Editing a nanobody against a SiaC family protein

The target was a SiaC family regulatory phosphoprotein domain-containing protein from Cytophagales.

Target sequence: MENLSIEPSKFSPQVDFDGDTGSLEIKGASFMEHPLEFYDPILAWLDQFAKVPHPKSTLKVHLSYFNSGSSGIIFDIFQLLEEKAAMSPVSIEWHVDPNDEEMLAEGEEFKECFEKLDFNIIQN

Starting nanobody, numbered sequentially along the chain: QVQLQESGGGLVQPGGSLRLSCAASGFTSDIRNMRWYRQAPGEEREFVAFIYDPRGYINYADSVKGRFTISRDNGKNTLYLQMNSLKPEDTAVYFCVALRRGSPYSWGQGTQVTVSS

This is the structural model for those sequences.
């Protein structure tokens, strides 16, 4: 499948998904007023990616901020990867900047929601 | 192949309440989760509320937090939105939205909510 790359903007994260290696990254901030249109192609890509086994898949998420409109979509991303994890190894890395207690708490909440997913909180 | 039918909209005075329902039918086993969006005249669609009940995850838009309550009826594939303390700014078409297998999102036709004195 083709790779997905999206350049960051003032309100939206950088996205780099490599479908050959299974190396997936979302980085920056997500506080678009209307995030659904931004994430539609990302979710479509992940829906297809989740149907095919890989030796290893890793999603790195490093967000300095996300709004409530993005929360449910981030949940959707993890739900799709949990489905893939049932067929081949998947890990999530939730990267937290130093002293960012709010992002740490958000990561812990997602980790609790996805007990069957290899979900790792990485404090930098 | 998933049909979403919203109901419960109407005309209400400021400070009033409405309860919206969304019934899902068809290939409901393809539904991963459901949520509410709304669209005011001349505006883009905006997020309202999300629930994933099996994991206890709930989230609201800041503009409705404390006034709206999302819930679902287990086993009936029905999503609800209890809207209290309604304001003119809540006037919009309210859409039920499902994330489903094979396509990112399926949308209902919407139900109109009008808040005016």
């Amino acid at each position: 499948m083709e790779n997905l790359s999206i350049e960051p903007s003032k309100f939206s994260p950088q996205v780099d998904f490599d479908g050959d290696t299974g190396s997936l990254e979302i980085k920056g901030a997500s506080f678009m007023e209307h995030p659904l249109e931004f994430y539609d192609p990302i979710l479509a890509w992940l829906d297809q990616f989740a149907k095919v086994p890989h030796p290893k898949s890793t999603l790195k998420v490093h967000l300095s901020y996300f709004n409530s409109g993005s929360s449910g979509i981030i949940f959707d991303i993890f739900q799709l990867l949990e489905e893939k994890a049932a067929m081949s190894p998947v890990s999530i890395e939730w990267h937290v900047d130093p002293n960012d207690e709010e992002m740490l708490a958000e990561g812990e909440e997602f980790k609790e929601c996805f007990e069957k997913l290899d979900f790792n909180i990485i404090q930098n | 192949q998933v049909q979403l039918q919203e109901s419960g909209g109407g005309l209400v005075q400021p400070g009033g309440s409405l309860r919206l329902s969304c019934a899902a039918s068809g290939f409901t086993s393809d539904i991963r989760n459901m949520r509410w969006y709304r669209q005011a005249p001349g505006e883009e669609r905006e997020f309202v509320a999300f629930i994933y009940d099996p994991r206890g995850y709930i989230n609201y838009a800041d503009s409705v937090k404390g006034r709206f309550t999302i819930s679902r009826d287990n086993g009936k594939n029905t999503l609800y939105l209890q809207m209290n303390s309604l304001k003119p700014e809540d006037t919009a078409v309210y859409f039920c939205v499902a994330l489903r297998r094979g396509s990112p999102y399926s949308w209902g036709q919407g139900t109109q909510v009008t808040v005016s004195s």

Every structure and every gain or loss in binding described here was computed, not measured.

The first trial, R32F/F50L/Y52M, was predicted to impair binding greatly. In the binder's CDR1, Arg32 had formed salt bridges with target Asp47 and Glu83, which an uncharged phenylalanine could not keep. In CDR2, Leu50 lost the contact with target Phe75, and Met52 the one with Gln79. Charge pairing and aromatic packing went together, so either loss may have mattered.

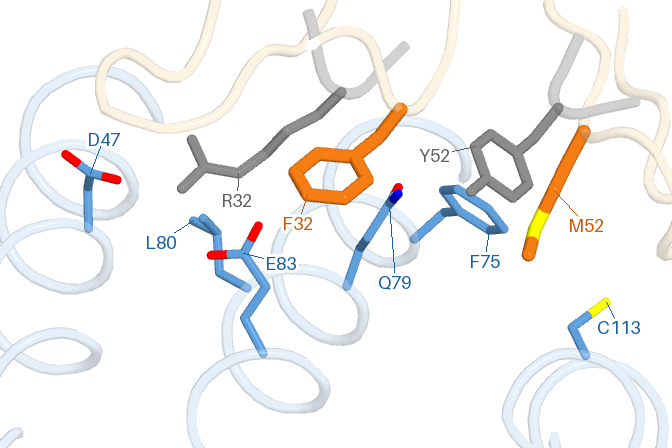
R32F and Y52M near target Asp47, Phe75, Gln79 and Glu83, with old side chains gray, new ones orange and target residues blue. Throughout, dashed lines are the polar contacts of just the one model drawn; the description keeps to bonds found in a majority of the models.

With Y52S/R55K/L99E, again made on the starting design, predicted affinity increased. In CDR2, the small Ser52 still touched target Phe75, while Lys55 gave up the arginine's bonds to Glu82 and Cys113. In CDR3, Glu99 put a negative charge beside target Asp76. Those changes hardly explained a gain, but nearby the binder's Asn33 reached Phe75, its Arg35 bonded to the Gly72 backbone, and its Asp53 backbone bonded to Gln79. This resettling may have outweighed the costs, including Arg32's lost bridge to target Asp47. All three edits were carried forward.

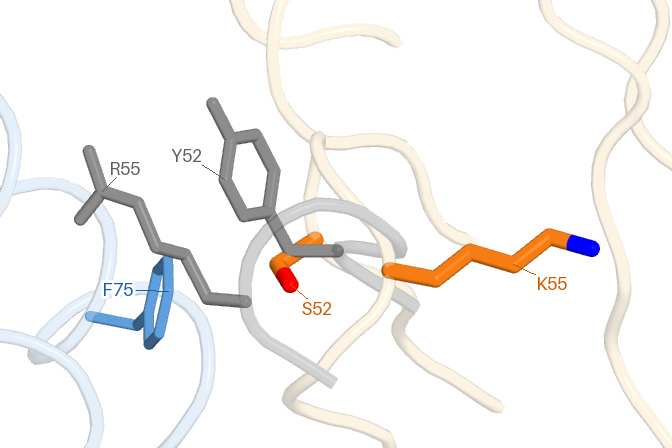
R55K and Y52S near target Phe75, with the old binder laid onto the new pose.

Next came N33W/D53F, which the calculation strongly disfavored. Asn33 in CDR1 had hydrogen-bonded to target Asp76 and Gln79, and the backbone of Asp53 in CDR2 to Gln79. The variant could not be placed reliably on the target, so it is only an inference that large rings crowded this polar patch.

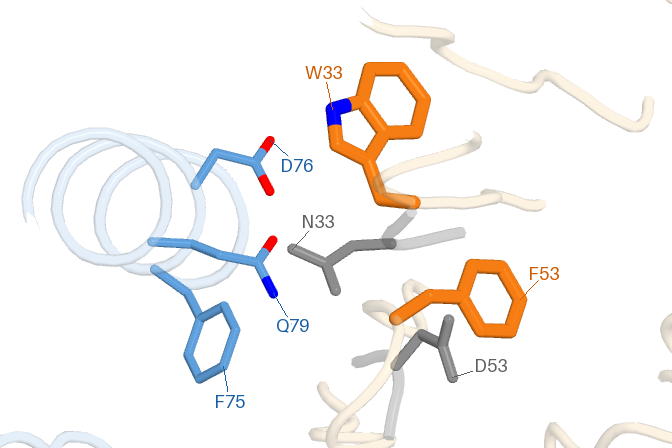
N33W and D53F with target Phe75, Asp76 and Gln79.

For N33L/N59H, predicted binding was much weaker. Leucine is close to asparagine in size, but its side chain cannot hydrogen-bond to target Asp76 or Gln79. The CDR2 edit replaced Asn59, which had bonded to target Ser71. Again no dependable arrangement emerged to help separate the two effects.

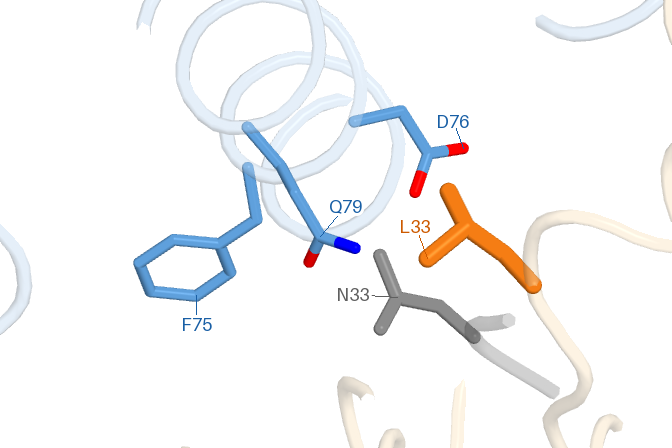
N33L with target Phe75, Asp76 and Gln79.

The pair P54S/E99L was predicted to boost binding. Restoring leucine in CDR3 kept the packing against target Asp76 and removed the neighboring negative charge, plausibly relieving repulsion. In CDR2, Ser54 only grazed target Phe75 and Gln79, where proline had made no lasting contact, and the adjacent Asp53 now bonded to Gln79 through its side chain. This became the best design so far.

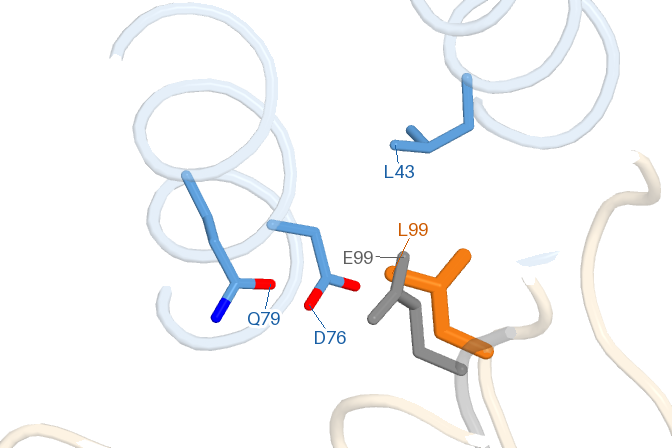
E99L beside target Leu43, Asp76 and Gln79.

Predicted affinity decreased sharply with F50L/S52K. As before, Leu50 in CDR2 touched target Gly72 but fell short of Phe75. Lys52 lay against Phe75 and Gln79, yet a long, charged side chain was perhaps a poor exchange for ring-to-ring packing.

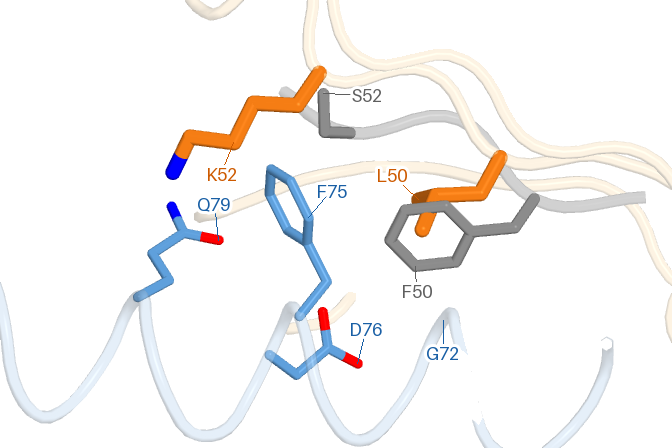
F50L and S52K near target Gly72, Phe75, Asp76 and Gln79.

The trial of R32Q/F50D/Y105H gave far weaker predicted binding. In CDR1, Gln32 lost the salt bridge to target Glu83. In CDR2, Asp50 put a charge where a ring had covered target Gly72 and Phe75. In CDR3, Tyr105 had rested on target Leu36 and Leu43 while hydrogen-bonding to Asp76, and histidine kept only Leu36. Every loop lost something, so no single edit could be blamed.

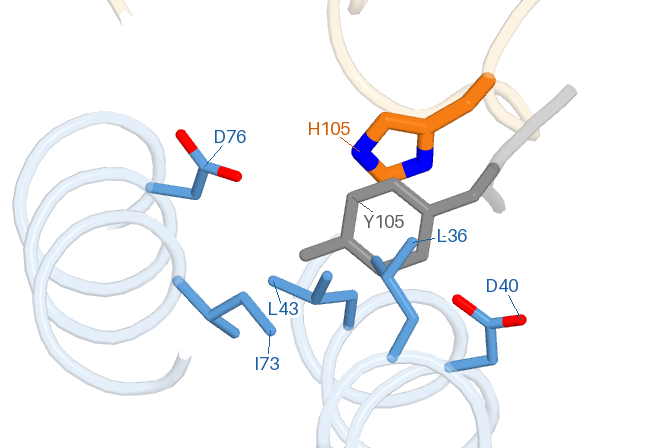
Y105H among target Leu36, Asp40, Leu43 and Asp76.

F50Q/L99E was predicted to diminish binding. The binder's Gln50 gained hydrogen bonds to target Asp76 and the Gly72 backbone but let go of Phe75, while Glu99 brought back the like charge beside Asp76. The new bonds apparently did not cover those combined costs.

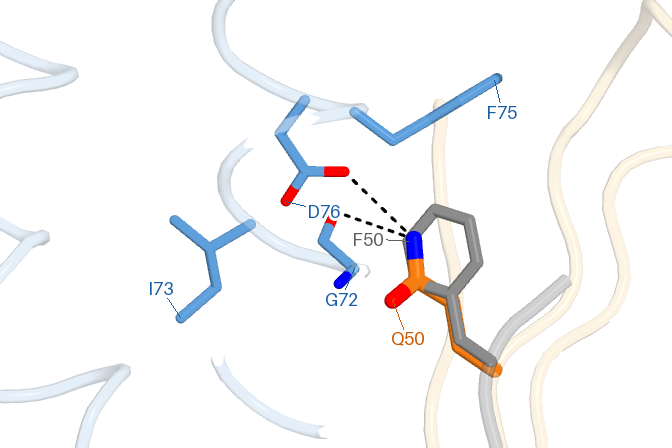
F50Q beside target Gly72, Ile73, Phe75 and Asp76.

The combination N33G/R35K/Y105R was heavily disfavored by the calculation. All three original side chains had converged on target Asp76, with Asn33 and Tyr105 offering hydrogen bonds and Arg35, in CDR1, a salt bridge. The variant had no trustworthy placement. Positive charge was still on offer, which suggested that this acidic site also depended on side-chain shape.

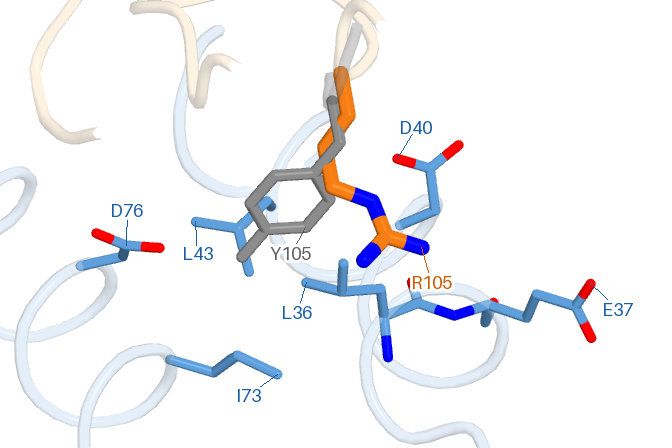
Y105R near target Leu36, Asp40, Leu43 and Asp76, with the variant laid onto the earlier design's pose.

Two CDR3 edits, G102S/P104L, were predicted to improve binding. Neither new side chain did much directly: Ser102 lost glycine's backbone bond to target Asp47, and Leu104 lost proline's contact with Asp40. Between them, however, the binder's Ser103 now settled against target Leu43 and Asp47 and hydrogen-bonded to the latter. A reshaped loop was the likely benefit, even though binder Arg101 lost its bridge to Glu83. Both edits joined the best design so far.

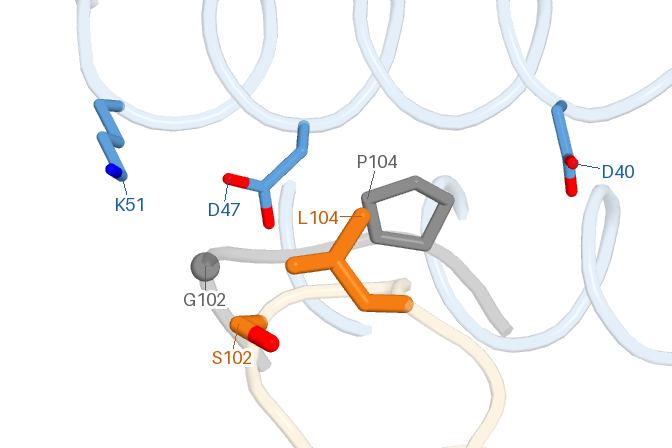
G102S and P104L near target Asp40, Asp47 and Lys51.

After R32Q/Y105D, predicted affinity decreased steeply. The binder's Gln32 again lacked the bridge to target Glu83. Asp105 surrendered the tyrosine's hydrophobic packing and its bond to target Asp76, and sat near another target acid, Asp40, where repulsion probably added to the loss.

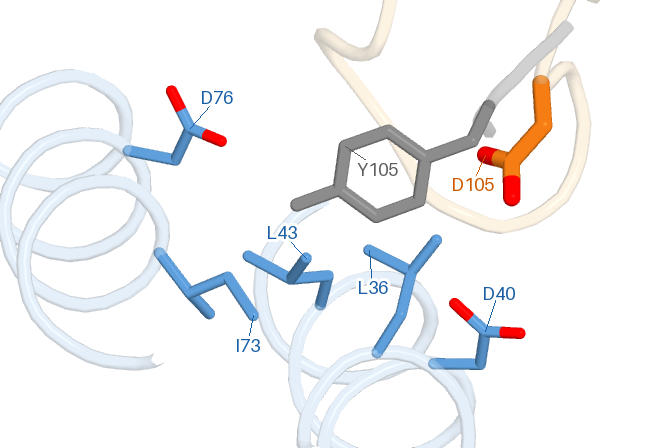
Y105D among target Leu36, Asp40, Leu43 and Asp76.

R35F/S52I was predicted to impair binding severely. Phenylalanine in CDR1 could supply neither arginine's salt bridge to target Asp76 nor its bond to the Gly72 backbone, and isoleucine added branched bulk where Ser52 had met target Phe75. With no reliable model of this complex, these explanations remained tentative.

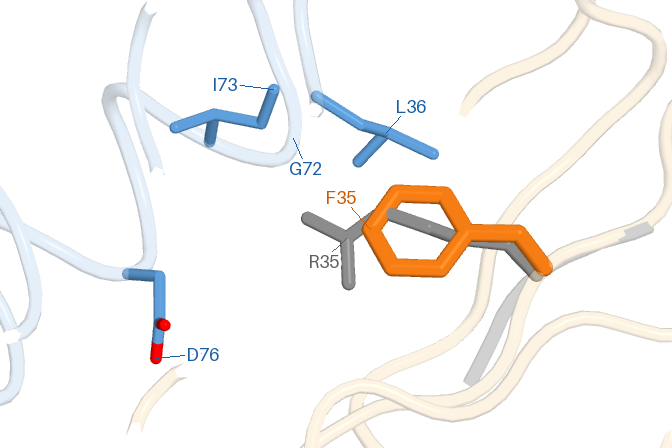
R35F with target Leu36, Gly72, Ile73 and Asp76.

With R32Y/S52Y/S103A, predicted binding was weaker. The binder's Tyr32 traded the salt bridge with target Glu83 for a hydrogen bond, and Ala103 kept its packing but had no hydroxyl for Asp47. Tyr52 reached target Cys113, yet binder Asn33 and Arg35 lost their bonds to Gln79 and Gly72, respectively. Extra contact at the edge seemed to come at the center's expense.

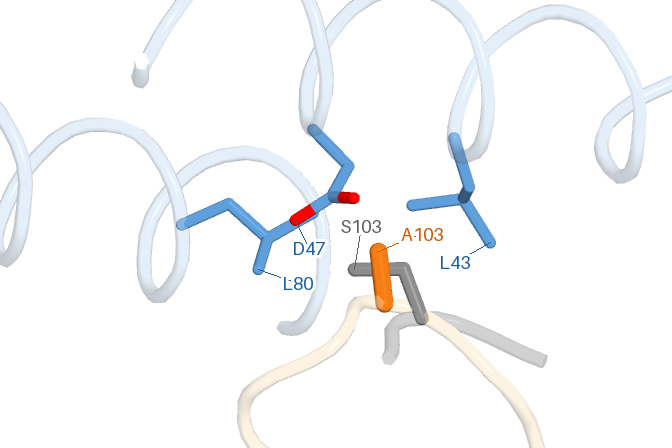
S103A beside target Leu43, Asp47 and Leu80.

Then came N33R/S52A, and a large decrease in predicted affinity. The binder's Ala52 touched target Phe75 just as serine had. Arg33 might have seemed a natural partner for target Asp76, but it kept only Phe75 and Gln79, losing the Asp76 bond. Several other hydrogen bonds vanished too, as though arginine were too long for the space.

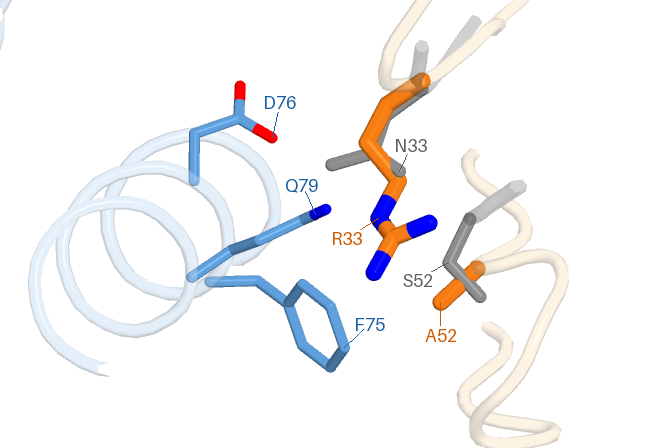
N33R and S52A near target Phe75, Asp76 and Gln79.

R35S/F50L was predicted to diminish binding greatly. The short Ser35 made no lasting contact, leaving target Asp76 and Gly72 without their arginine partner. This time the binder's Leu50 did reach both Gly72 and Phe75, which pointed toward the CDR1 edit, although the trial did not isolate it.

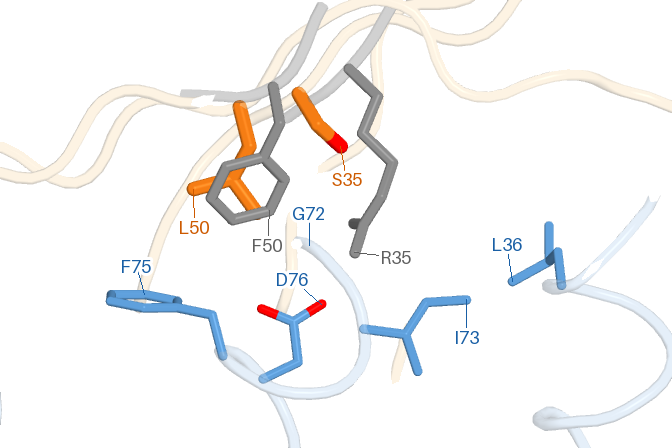
F50L and R35S near target Gly72, Phe75 and Asp76.

Y57F/S103G, which removed a hydroxyl from both CDR2 and CDR3, was disfavored by the calculation. Phe57 preserved the tyrosine's packing against target Phe75, Glu109, Phe110 and Cys113. Gly103, however, lost the bond to target Asp47 and only brushed that helix, making it the likelier cause.

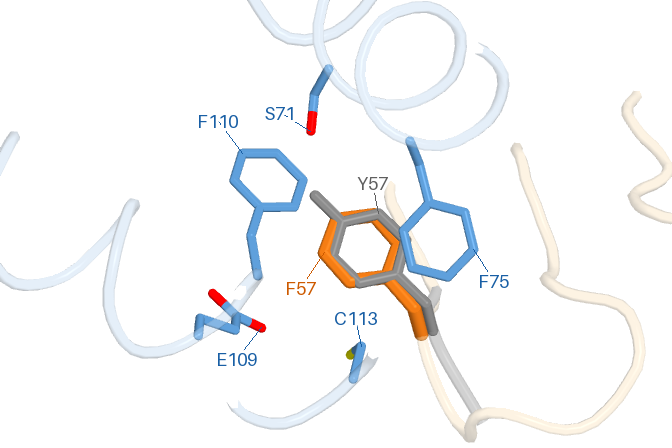
Y57F among target Phe75, Glu109, Phe110 and Cys113.

For R32Y/K55R, predicted affinity decreased. By now, Lys55 in the best design so far lay against target Phe75, Cys113 and Phe114, bridged to Glu82 and bonded to the Cys113 backbone. Arginine reproduced all of that. The binder's Tyr32 again replaced the salt bridge to target Glu83 with a hydrogen bond, perhaps the more costly change.

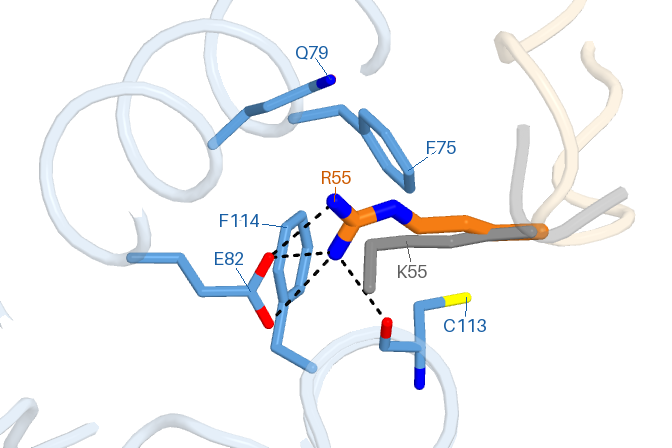
K55R near target Phe75, Glu82, Cys113 and Phe114.

The CDR2 pair F50M/S52F made predicted binding much weaker. Met50 retained target Gly72 and Phe75, and Phe52 added Cys113 and Phe114, so local contacts did not explain the result. CDR1 shifted, however: Arg32 left target Glu83 for Glu82, and Asn33 lost Phe75 and Gln79. The new side chains may have displaced that loop.

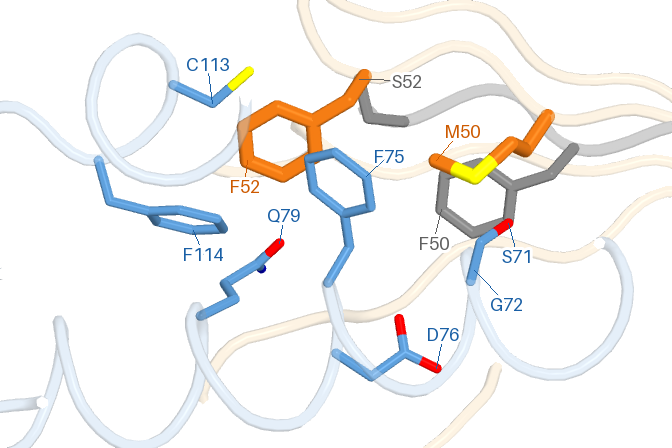
F50M and S52F near target Gly72, Phe75, Cys113 and Phe114.

The best design overall was therefore the one reached with G102S/P104L, and its predicted binding was far stronger than that of the start, with a confidently modelled interface. It carried Y52S/P54S/R55K/G102S/P104L, position 99 having returned to leucine.

Final sequence: QVQLQESGGGLVQPGGSLRLSCAASGFTSDIRNMRWYRQAPGEEREFVAFISDSKGYINYADSVKGRFTISRDNGKNTLYLQMNSLKPEDTAVYFCVALRRSSLYSWGQGTQVTVSS

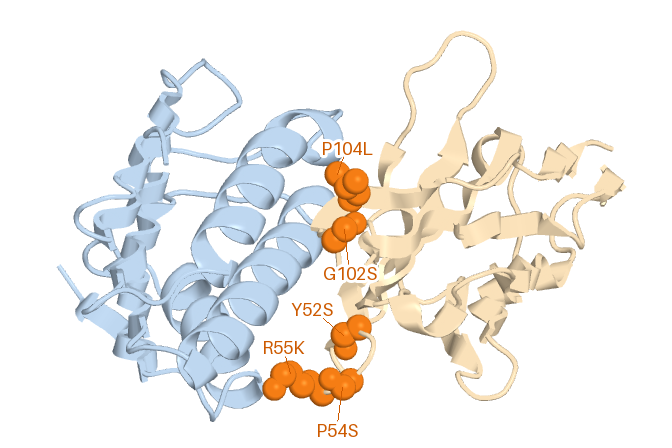
The whole final complex, with the target pale blue, the binder pale orange and side chains that differ from the start as orange spheres.

What, then, did this target want? The predictions favored a binder built around the target helix bearing Gly72, Phe75, Asp76, Gln79 and Glu83. Its polar groups were best met by a compact amide at binder position 33, arginines at 32 and 35, and a tyrosine at 105 that both bonded to Asp76 and covered the nearby target leucines. Around target Phe75, the favored binder had aromatic rings at 50 and 57, a small serine at 52 and a long positive side chain at 55. Neutral Leu99 suited target Asp76, Ser103 offered a hydroxyl to target Asp47, and the framework's Tyr37 and Trp107 rested on target Leu36.

The calculations disfavored variants that replaced the binder's Arg32, Asn33, Arg35, Phe50 or Tyr105, put bulk back at 52 or stripped the hydroxyl from 103, and they generally argued against placing acids beside target Asp40 or Asp76. Because edits always came in groups, each preference remained an inference. Taken together, the predictions favored keeping the central contacts and adjusting the loop residues around them.